Nanobody variants against a bacterial UPF0102 protein

Target, UPF0102 protein HOJ41_00750: MINEIQGNGGDTRRDRERHGRRAETRAAIALRLKGYRVLDRRVRTSAGEVDLVVRRGGVVAFVEVKARKTRERAAESISPTQRRRIVRAAAHYIAANPHLAVLTQRFDAVLVEPRRWPHHIINAWTESGD

Starting binder, a 122-residue nanobody (VHH): EVQLVESGGGLVQPGRSLTLSCAASGFTSSLYRMGWYRQAPGKQRELVAAILKEYTGYADSVKGRFTISRDNAKNSIYLQMNSLRPEDTALYYCALLTWSRSGNYYSTLFYWGQGTQVTVSS

The predicted pose of the binder on its target:
């Protein structure tokens, strides 16, 4: 039986948030299996928001999680405005966590699809906005 | 205003050592990170090592071989590069990173030296 709740009670916003949290959890698990330690989740700053902050060796990565069914690349679907907000949020995070300032900073994306393994895109954009 | 002066590059044989140094001037902030980046032909510039207060960080490719240190009295950092390999060949840049508050958010500012060439060749 289908267990979708989209038409039930008329609260599709709550369903989308639940699906988004599931996507972030799947991304976090996939990253942990690749040897990353998850340092933080859903980091909110005055300048923006970061879905996941992870570390492996000499790299700290700020990760945007996208739940998608299309074949579009995450970097191509992330607007320049959104990229700048993530970069700003990362700067706030690093300022509050100066021990991370000595690591290589990287901006990644993870594409999550319902029946496929999460797709990790390393260096999806740079801190200069490319 | 900010000036970074590198020295110590050169041509060395594999397995040998080099020490790079970088003197910084023209800034007054106490919250800053200094470090070394390198760029080999056809490759992206990558962080090699960085130091901020008591914290140090290294690229995975150089851990155990390279050591960053700082002399606070001279505003200088050093990179001791041991067990050099041909893949360490690159232009090495001294870099200084500061955080500048702009309204309700931080902006990162990078300052770069001109670079010093390290060539490891048999």
């Amino acid at each position: 039986m289908i267990n979708e709740i989209q038409g039930n009670g008329g609260d599709t916003r709550r369903d989308r948030e639940r699906h988004g949290r599931r996507a972030e959890t799947r991304a976090a698990i996939a990253l942990r299996l690749k040897g990353y330690r998850v340092l933080d989740r859903r980091v909110r700053t005055s300048a923006g928001e970061v879905d996941l902050v992870v570390r492996r060796g000499g790299v700290v990565a700020f990760v945007e999680v996208k739940a998608r069914k299309t074949r579009e690349r995450a970097a191509e679907s992330i607007s320049p405005t959104q990229r700048r907000r993530i970069v700003r949020a990362a700067a706030h995070y690093i300022a509050a966590n100066p021990h991370l300032a000595v690591l290589t900073q990287r901006f990644d994306a993870v594409l999550v699809e319902p029946r496929r393994w999460p797709h990790h895109i390393i260096n999806a954009w740079t801190e200069s906005g490319d | 205003e900010v000036q970074l002066v590198e020295s110590g590059g050169g041509l060395v044989q594999p397995g040998r050592s080099l020490t790079l140094s970088c003197a910084a001037s023209g800034f007054t902030s106490s919250l800053y990170r200094m470090g070394w980046y390198r760029q080999a032909p056809g490759k992206q510039r990558e962080l090699v090592a960085a130091i901020l207060k008591e914290y140090t960080g290294y690229a995975d490719s150089v851990k155990g071989r390279f050591t960053i240190s700082r002399d606070n009295a001279k505003n200088s950092i050093y990179l001791q590069m041991n067990s050099l390999r041909p893949e360490d060949t690159a232009l090495y840049y001294c870099a200084l990173l500061t955080w500048s508050r702009s309204g309700n958010y931080y902006s990162t500012l990078f300052y770069w030296g001109q670079g010093t060439q390290v060539t490891v060749s048999s």

The site centred on a largely helical stretch of the target from R88 to V102, flanked by target S46, A47, G58, L103 and T104. The binder's CDR3 lay along the earlier part of that stretch, while CDR1, CDR2 and framework L47 gathered around its end. Numbering is sequential along each chain, with no antibody scheme applied. All structures and binding outcomes here were computed, and none was measured experimentally. Each variant was built on the best design so far, called the template.

1. Binder G57W replaced a CDR2 glycine that only grazed target V102 and L103. With it swapped in, the binder ended up far weaker in the prediction. No reliable pose emerged, so there were no new contacts to read. The bulky indole may have been hard to fit, or the backbone may have needed glycine's flexibility.

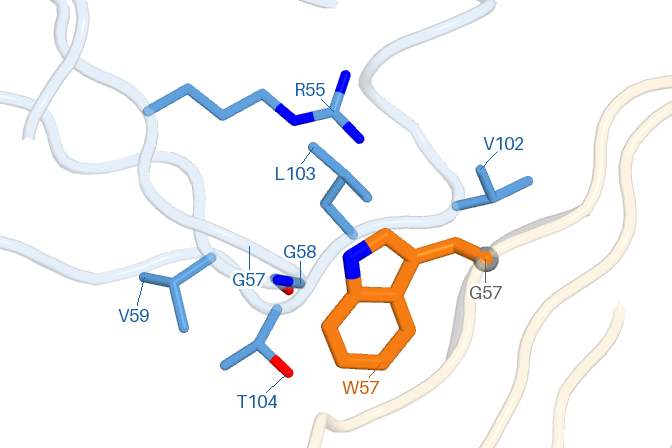
G57W laid onto the template's pose near target G58, V102 and L103, with the old residue gray, the new one orange and target residues blue. These views use one predicted model apiece and draw its polar contacts as dashes; the text goes by what most predictions agree on, which may be fewer bonds.

2. G57S put a small polar side chain at the same binder position, beside target V102 and L103. Predicted binding was far worse than the template's, and the binder could not be placed with confidence. Since even serine was costly, bulk alone seemed an incomplete explanation.

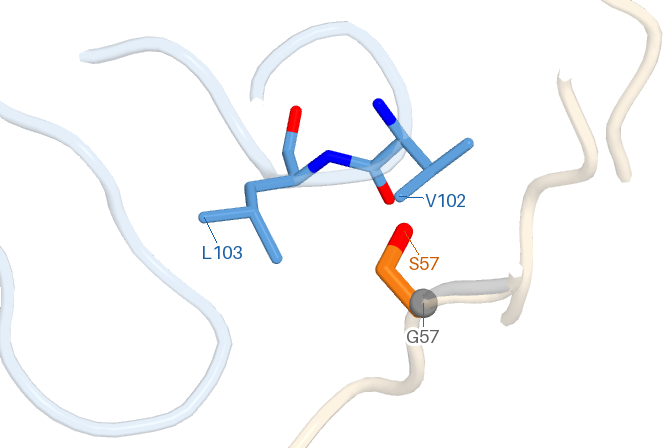
G57S laid onto the template's pose, with target V102 and L103.

3. A50I enlarged a binder CDR2 alanine that rested against target V102. This form was predicted to perform far worse than the template. It had no dependable bound arrangement, possibly because a branched side chain crowded a spot where a methyl group already reached the valine.

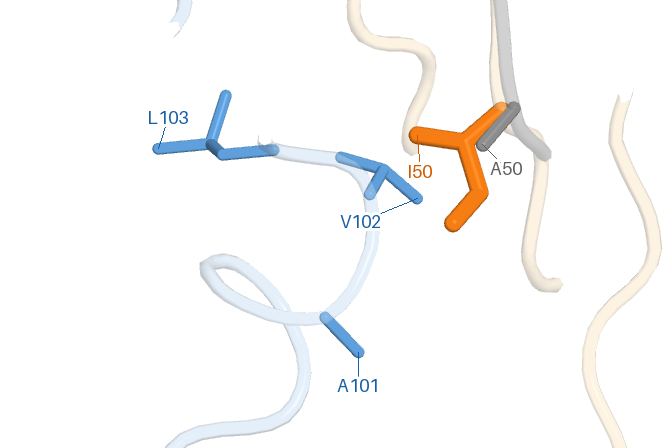
A50I laid onto the template's pose, with target A101, V102 and L103.

4. Y55H, G57A and Y58F changed the binder's CDR2 together. Y55 had packed against target P98, H99 and V102, while G57 brushed target V102 and L103, and Y58 brushed target G58. The variant suffered a large loss of predicted affinity, and its placement was uncertain. A smaller ring at 55 and the loss of glycine at 57 were both plausible causes, but the effects could not be separated.

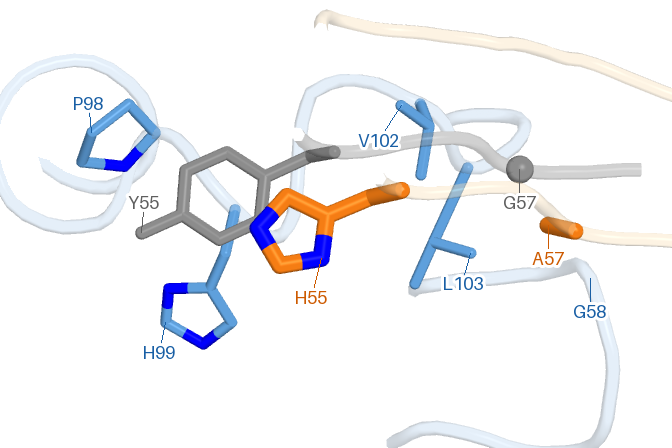
Y55H and G57A, with target G58, P98, H99, V102 and L103.

5. Y105E replaced a binder CDR3 tyrosine that lay against target A47, R88 and H92. Compared with the template, it produced roughly equivalent predicted binding. The glutamate formed a salt bridge with target R88, which may have offset the lost aromatic packing. The template kept Y105.

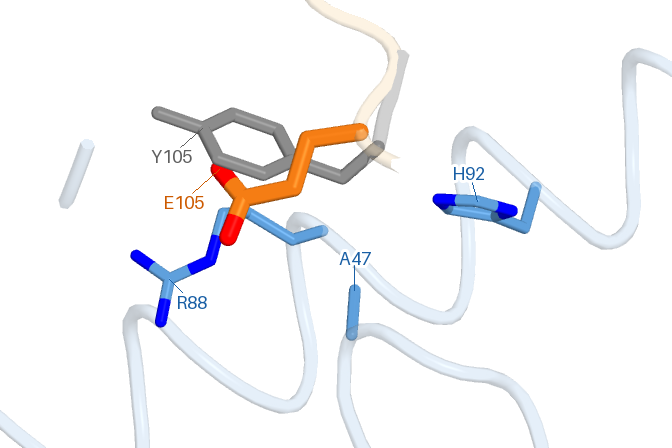
Y105E, with target A47, R88 and H92.

6. R101L replaced a binder CDR3 arginine that had no lasting contact with the target. The variant was predicted to gain affinity and became the template. Leucine made no steady contact either, so the contacts did not explain the gain.

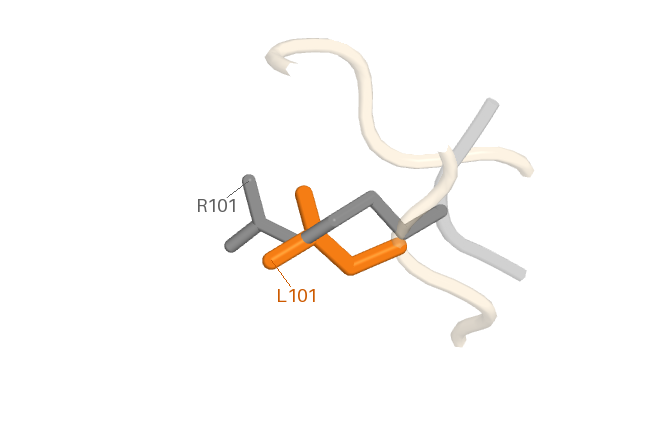
R101L, with no target residue near enough to be drawn.

7. S29G and G57W were combined in the binder. S29, in CDR1, had no stable target contact, and G57 just reached target V102. With both swapped in, the binder ended up about level with the template in predicted binding. W57 packed against target G58, V102 and L103, and binder R33 and W99 added packing on target A101 and A91, respectively. However, binder L47 left target L103, and binder D60 lost its hydrogen bond to the target G58 backbone. Gains and losses may have cancelled, and neither replacement was carried forward from this variant.

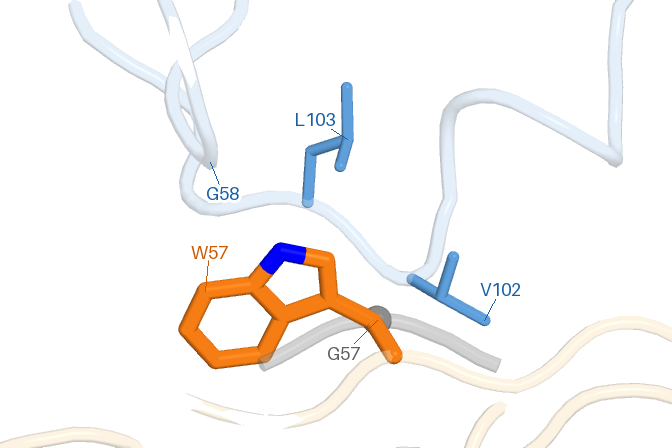
G57W, with target G58, V102 and L103.

8. G57V and W99I replaced the binder glycine skimming target V102 and the CDR3 tryptophan seated on target I94 and A101. Computed binding was far worse than the template's, with no trustworthy pose. Isoleucine probably could not cover the helix as the broad indole had, although the valine at 57 could also have been responsible.

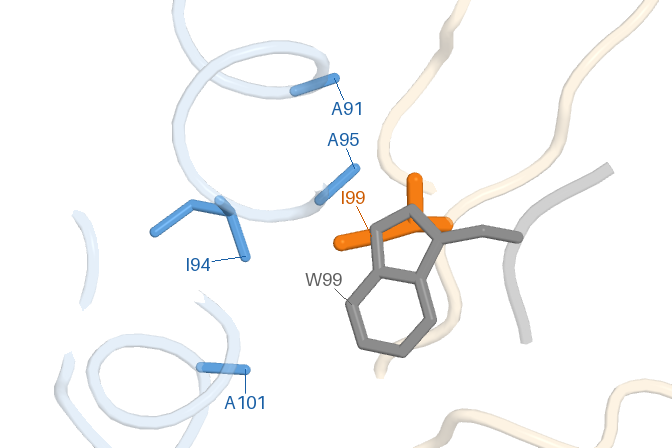
W99I, with target A91, I94, A95 and A101.

9. Y55R and T56S altered neighbours in the binder's CDR2. Y55 had covered target P98, H99 and V102, whereas T56 hardly reached V102. This form performed far worse than the template in the prediction and could not be positioned reliably. A flexible, charged arginine was probably a poor substitute for a ring on this largely nonpolar patch, though T56S was not tested alone.

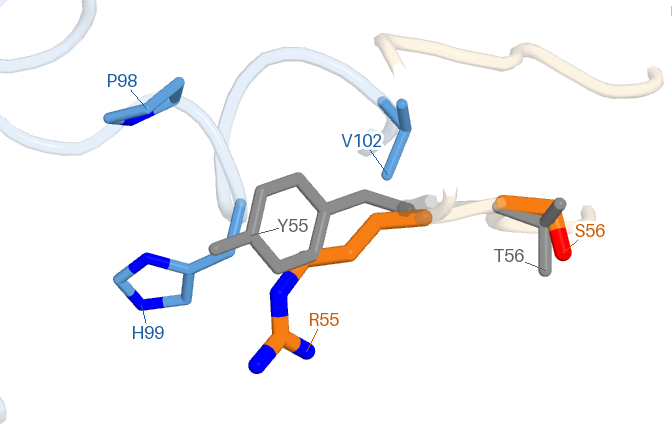
Y55R and T56S laid onto the template's pose, with target P98, H99 and V102.

10. G57W was tried alone on the template carrying L101, where the binder glycine lightly touched target V102. The variant lost a great deal of predicted affinity and had no well-defined pose. It differed from variant 7 only at binder position 29, so S29G appeared to make the tryptophan tolerable. The contacts did not show how.

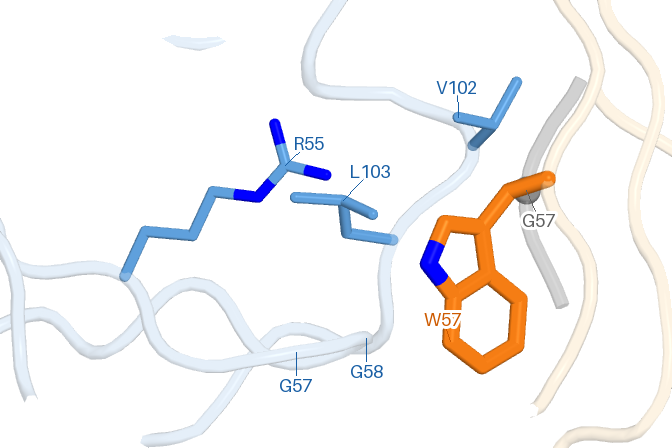
G57W, with target R55, G58, V102 and L103.

11. G57Y put a different aromatic in place of the binder glycine next to target V102. It produced looser predicted binding than the template. The tyrosine packed against target G58, V102 and L103 and hydrogen-bonded to the G58 backbone, while binder D60 lost its own bond there. Binder R33 moved its hydrogen bond from the backbone of target A101 to that of L103, binder Y37 gained one to target T104, and binder Y55 came off target V102. The new contacts apparently did not repay the disturbance to existing ones.

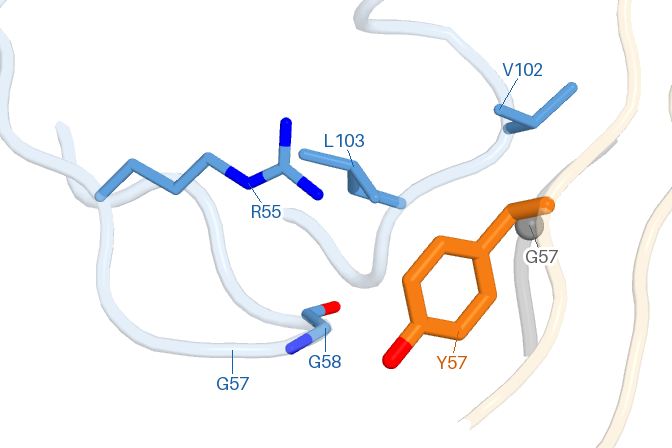
G57Y, with target R55, G58, V102 and L103.

12. T56K and Y106F were made together. Binder T56 had grazed target V102, and binder Y106 had packed against target H92 and A95 while its backbone hydrogen-bonded to H92. The variant was predicted to lose affinity. K56 remained marginal, and F106 sat against target A91 and H92 without the hydrogen bond. Removing the hydroxyl may have shifted the ring and its backbone, but a cost from the lysine could not be excluded.

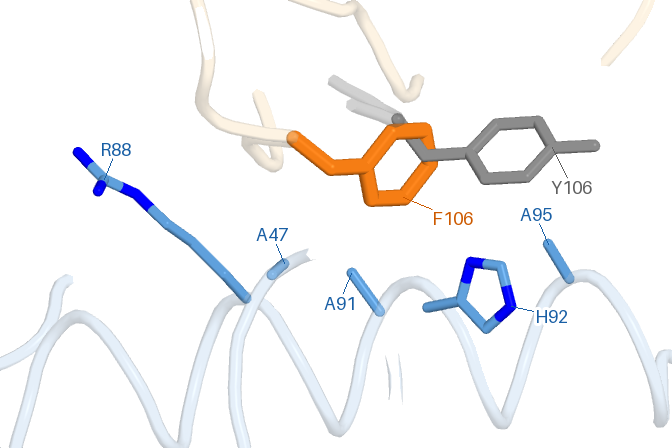
Y106F, with target R88, A91, H92 and A95.

13. N104G and F110Y both changed the binder's CDR3. The N104 backbone had hydrogen-bonded to target S46, and F110 had only just reached target E127. With these swapped in, the binder ended up stronger in the prediction and became the template. Y110 packed against E127 and hydrogen-bonded to it, while G104 merely brushed target S46 and H92. A hydroxyl suits a carboxylate partner and offered a likely reason, though neither replacement was isolated.

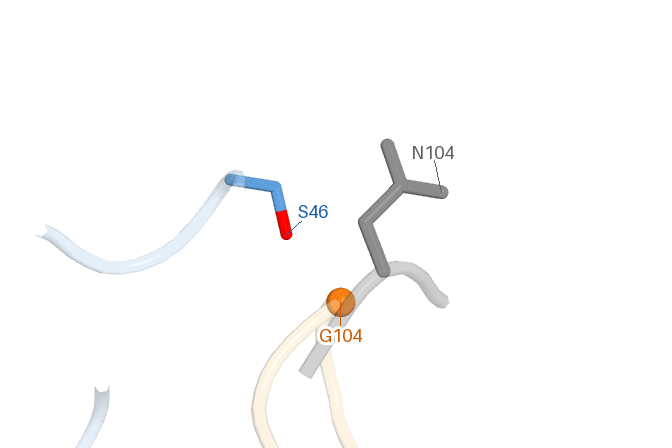
N104G, with target S46.

14. L52M came with G104N, which restored the binder's asparagine. L52, in CDR2, had made glancing contact with target P98, A101 and V102, as G104 had with target S46 and H92. Predicted binding was better than the template's, and both replacements were kept. M52 packed against target P98, and the N104 backbone hydrogen-bonded to target S46 and H92. Binder W99 and Y105 also gained packing on target A95 and H92, respectively. Methionine's flexible reach, a better seated CDR3, or both may have helped.

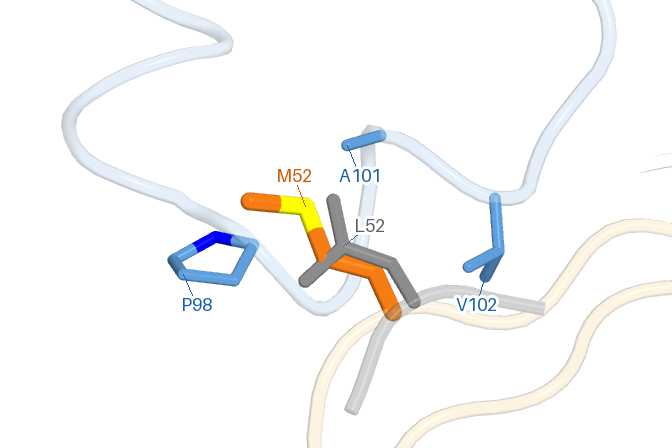
L52M, with target P98, A101 and V102.

15. S29G, Y106A and T108R were combined. Binder S29 had no regular partner, Y106 engaged target H92 and A95, and T108 skimmed target A91 and E127. This form was predicted to perform better than the template, and all three replacements were carried forward. R108 formed a salt bridge with target E127, packed against it and A91, and hydrogen-bonded to target Q105 and the V87 backbone. A106 rested on target R88. Binder W99 and L101 gained packing on target A91 and H92, respectively, the backbone bond to target S46 passed from binder N104 to G103, and binder Y105 lost its packing on target A47 and R88. The small alanine may have let CDR3 resettle around the long arginine, but no single replacement could be credited.

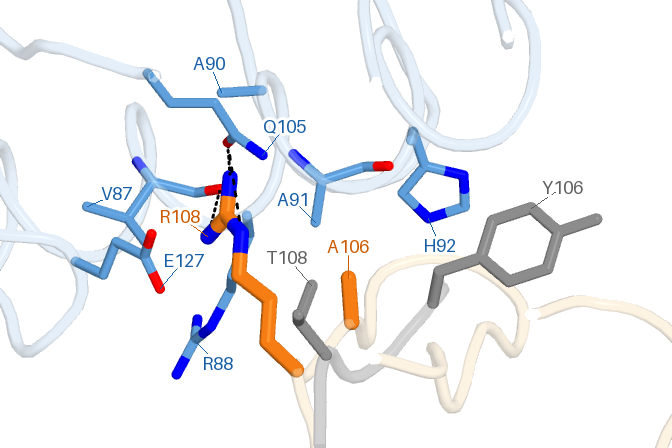
T108R and Y106A, with target V87, R88, A91, Q105 and E127.

16. L31I, Y55L and Y105T changed all three binder CDRs. L31 had lightly touched target A95, Y55 had covered target P98, H99 and V102, and Y105 had grazed target A47 and H92. The variant lost much of its predicted affinity and gave no credible pose. Losing the Y55 ring seemed the likeliest cause because the other two residues were peripheral, although this was not tested separately.

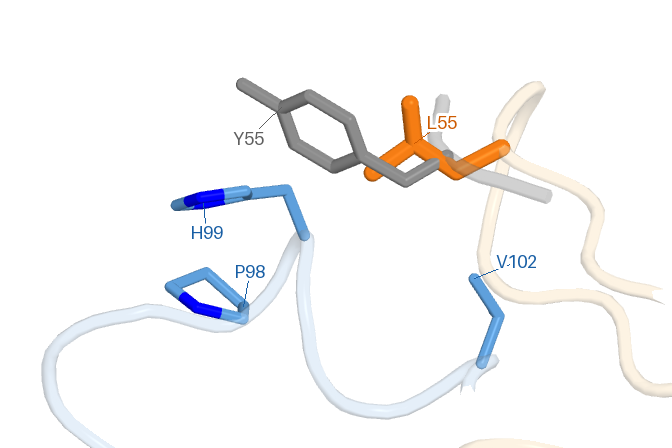
Y55L, with target P98, H99 and V102.

The best design overall was variant 15, which carried S29G, L52M, R101L, Y106A, T108R and F110Y. It was predicted to bind far better than the start, and its interface was modelled with confidence.

Final sequence: EVQLVESGGGLVQPGRSLTLSCAASGFTGSLYRMGWYRQAPGKQRELVAAIMKEYTGYADSVKGRFTISRDNAKNSIYLQMNSLRPEDTALYYCALLTWSLSGNYASRLYYWGQGTQVTVSS

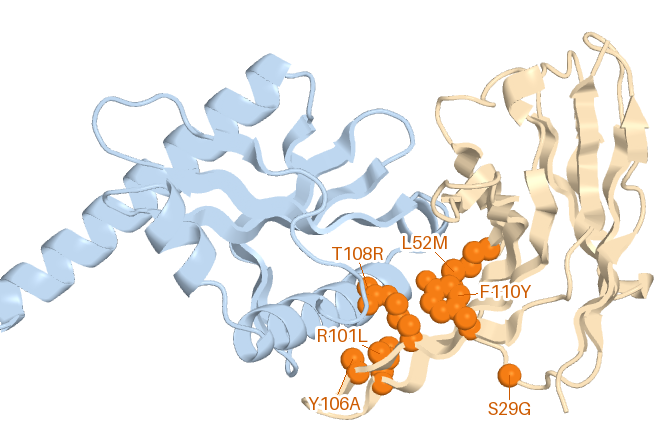
The whole final complex, with the target pale blue, the binder pale orange and side chains that differ from the start as orange spheres.

Around target P98 to L103, the predictions favored close, mostly nonpolar packing: a small A50, a flexible M52 and an aromatic Y55 on the binder, supported by L47 and K53. Binder R33 and D60 added hydrogen bonds to the target backbone at A101 and G58. Along the target helix, the favored CDR3 placed a broad W99 over A91, I94, A95 and A101, a hydrophobic L101 on H92 and a small A106 on R88. Target E127 was best served by a long, positive R108 and the hydroxyl of Y110, while binder position 105 accepted tyrosine or glutamate when tested.

The predictions argued against isoleucine's bulk at binder position 50 and against replacing binder G57, where the best result was a tie that required S29G. They also disfavored every variant lacking binder Y55 or W99, although those replacements always came with others.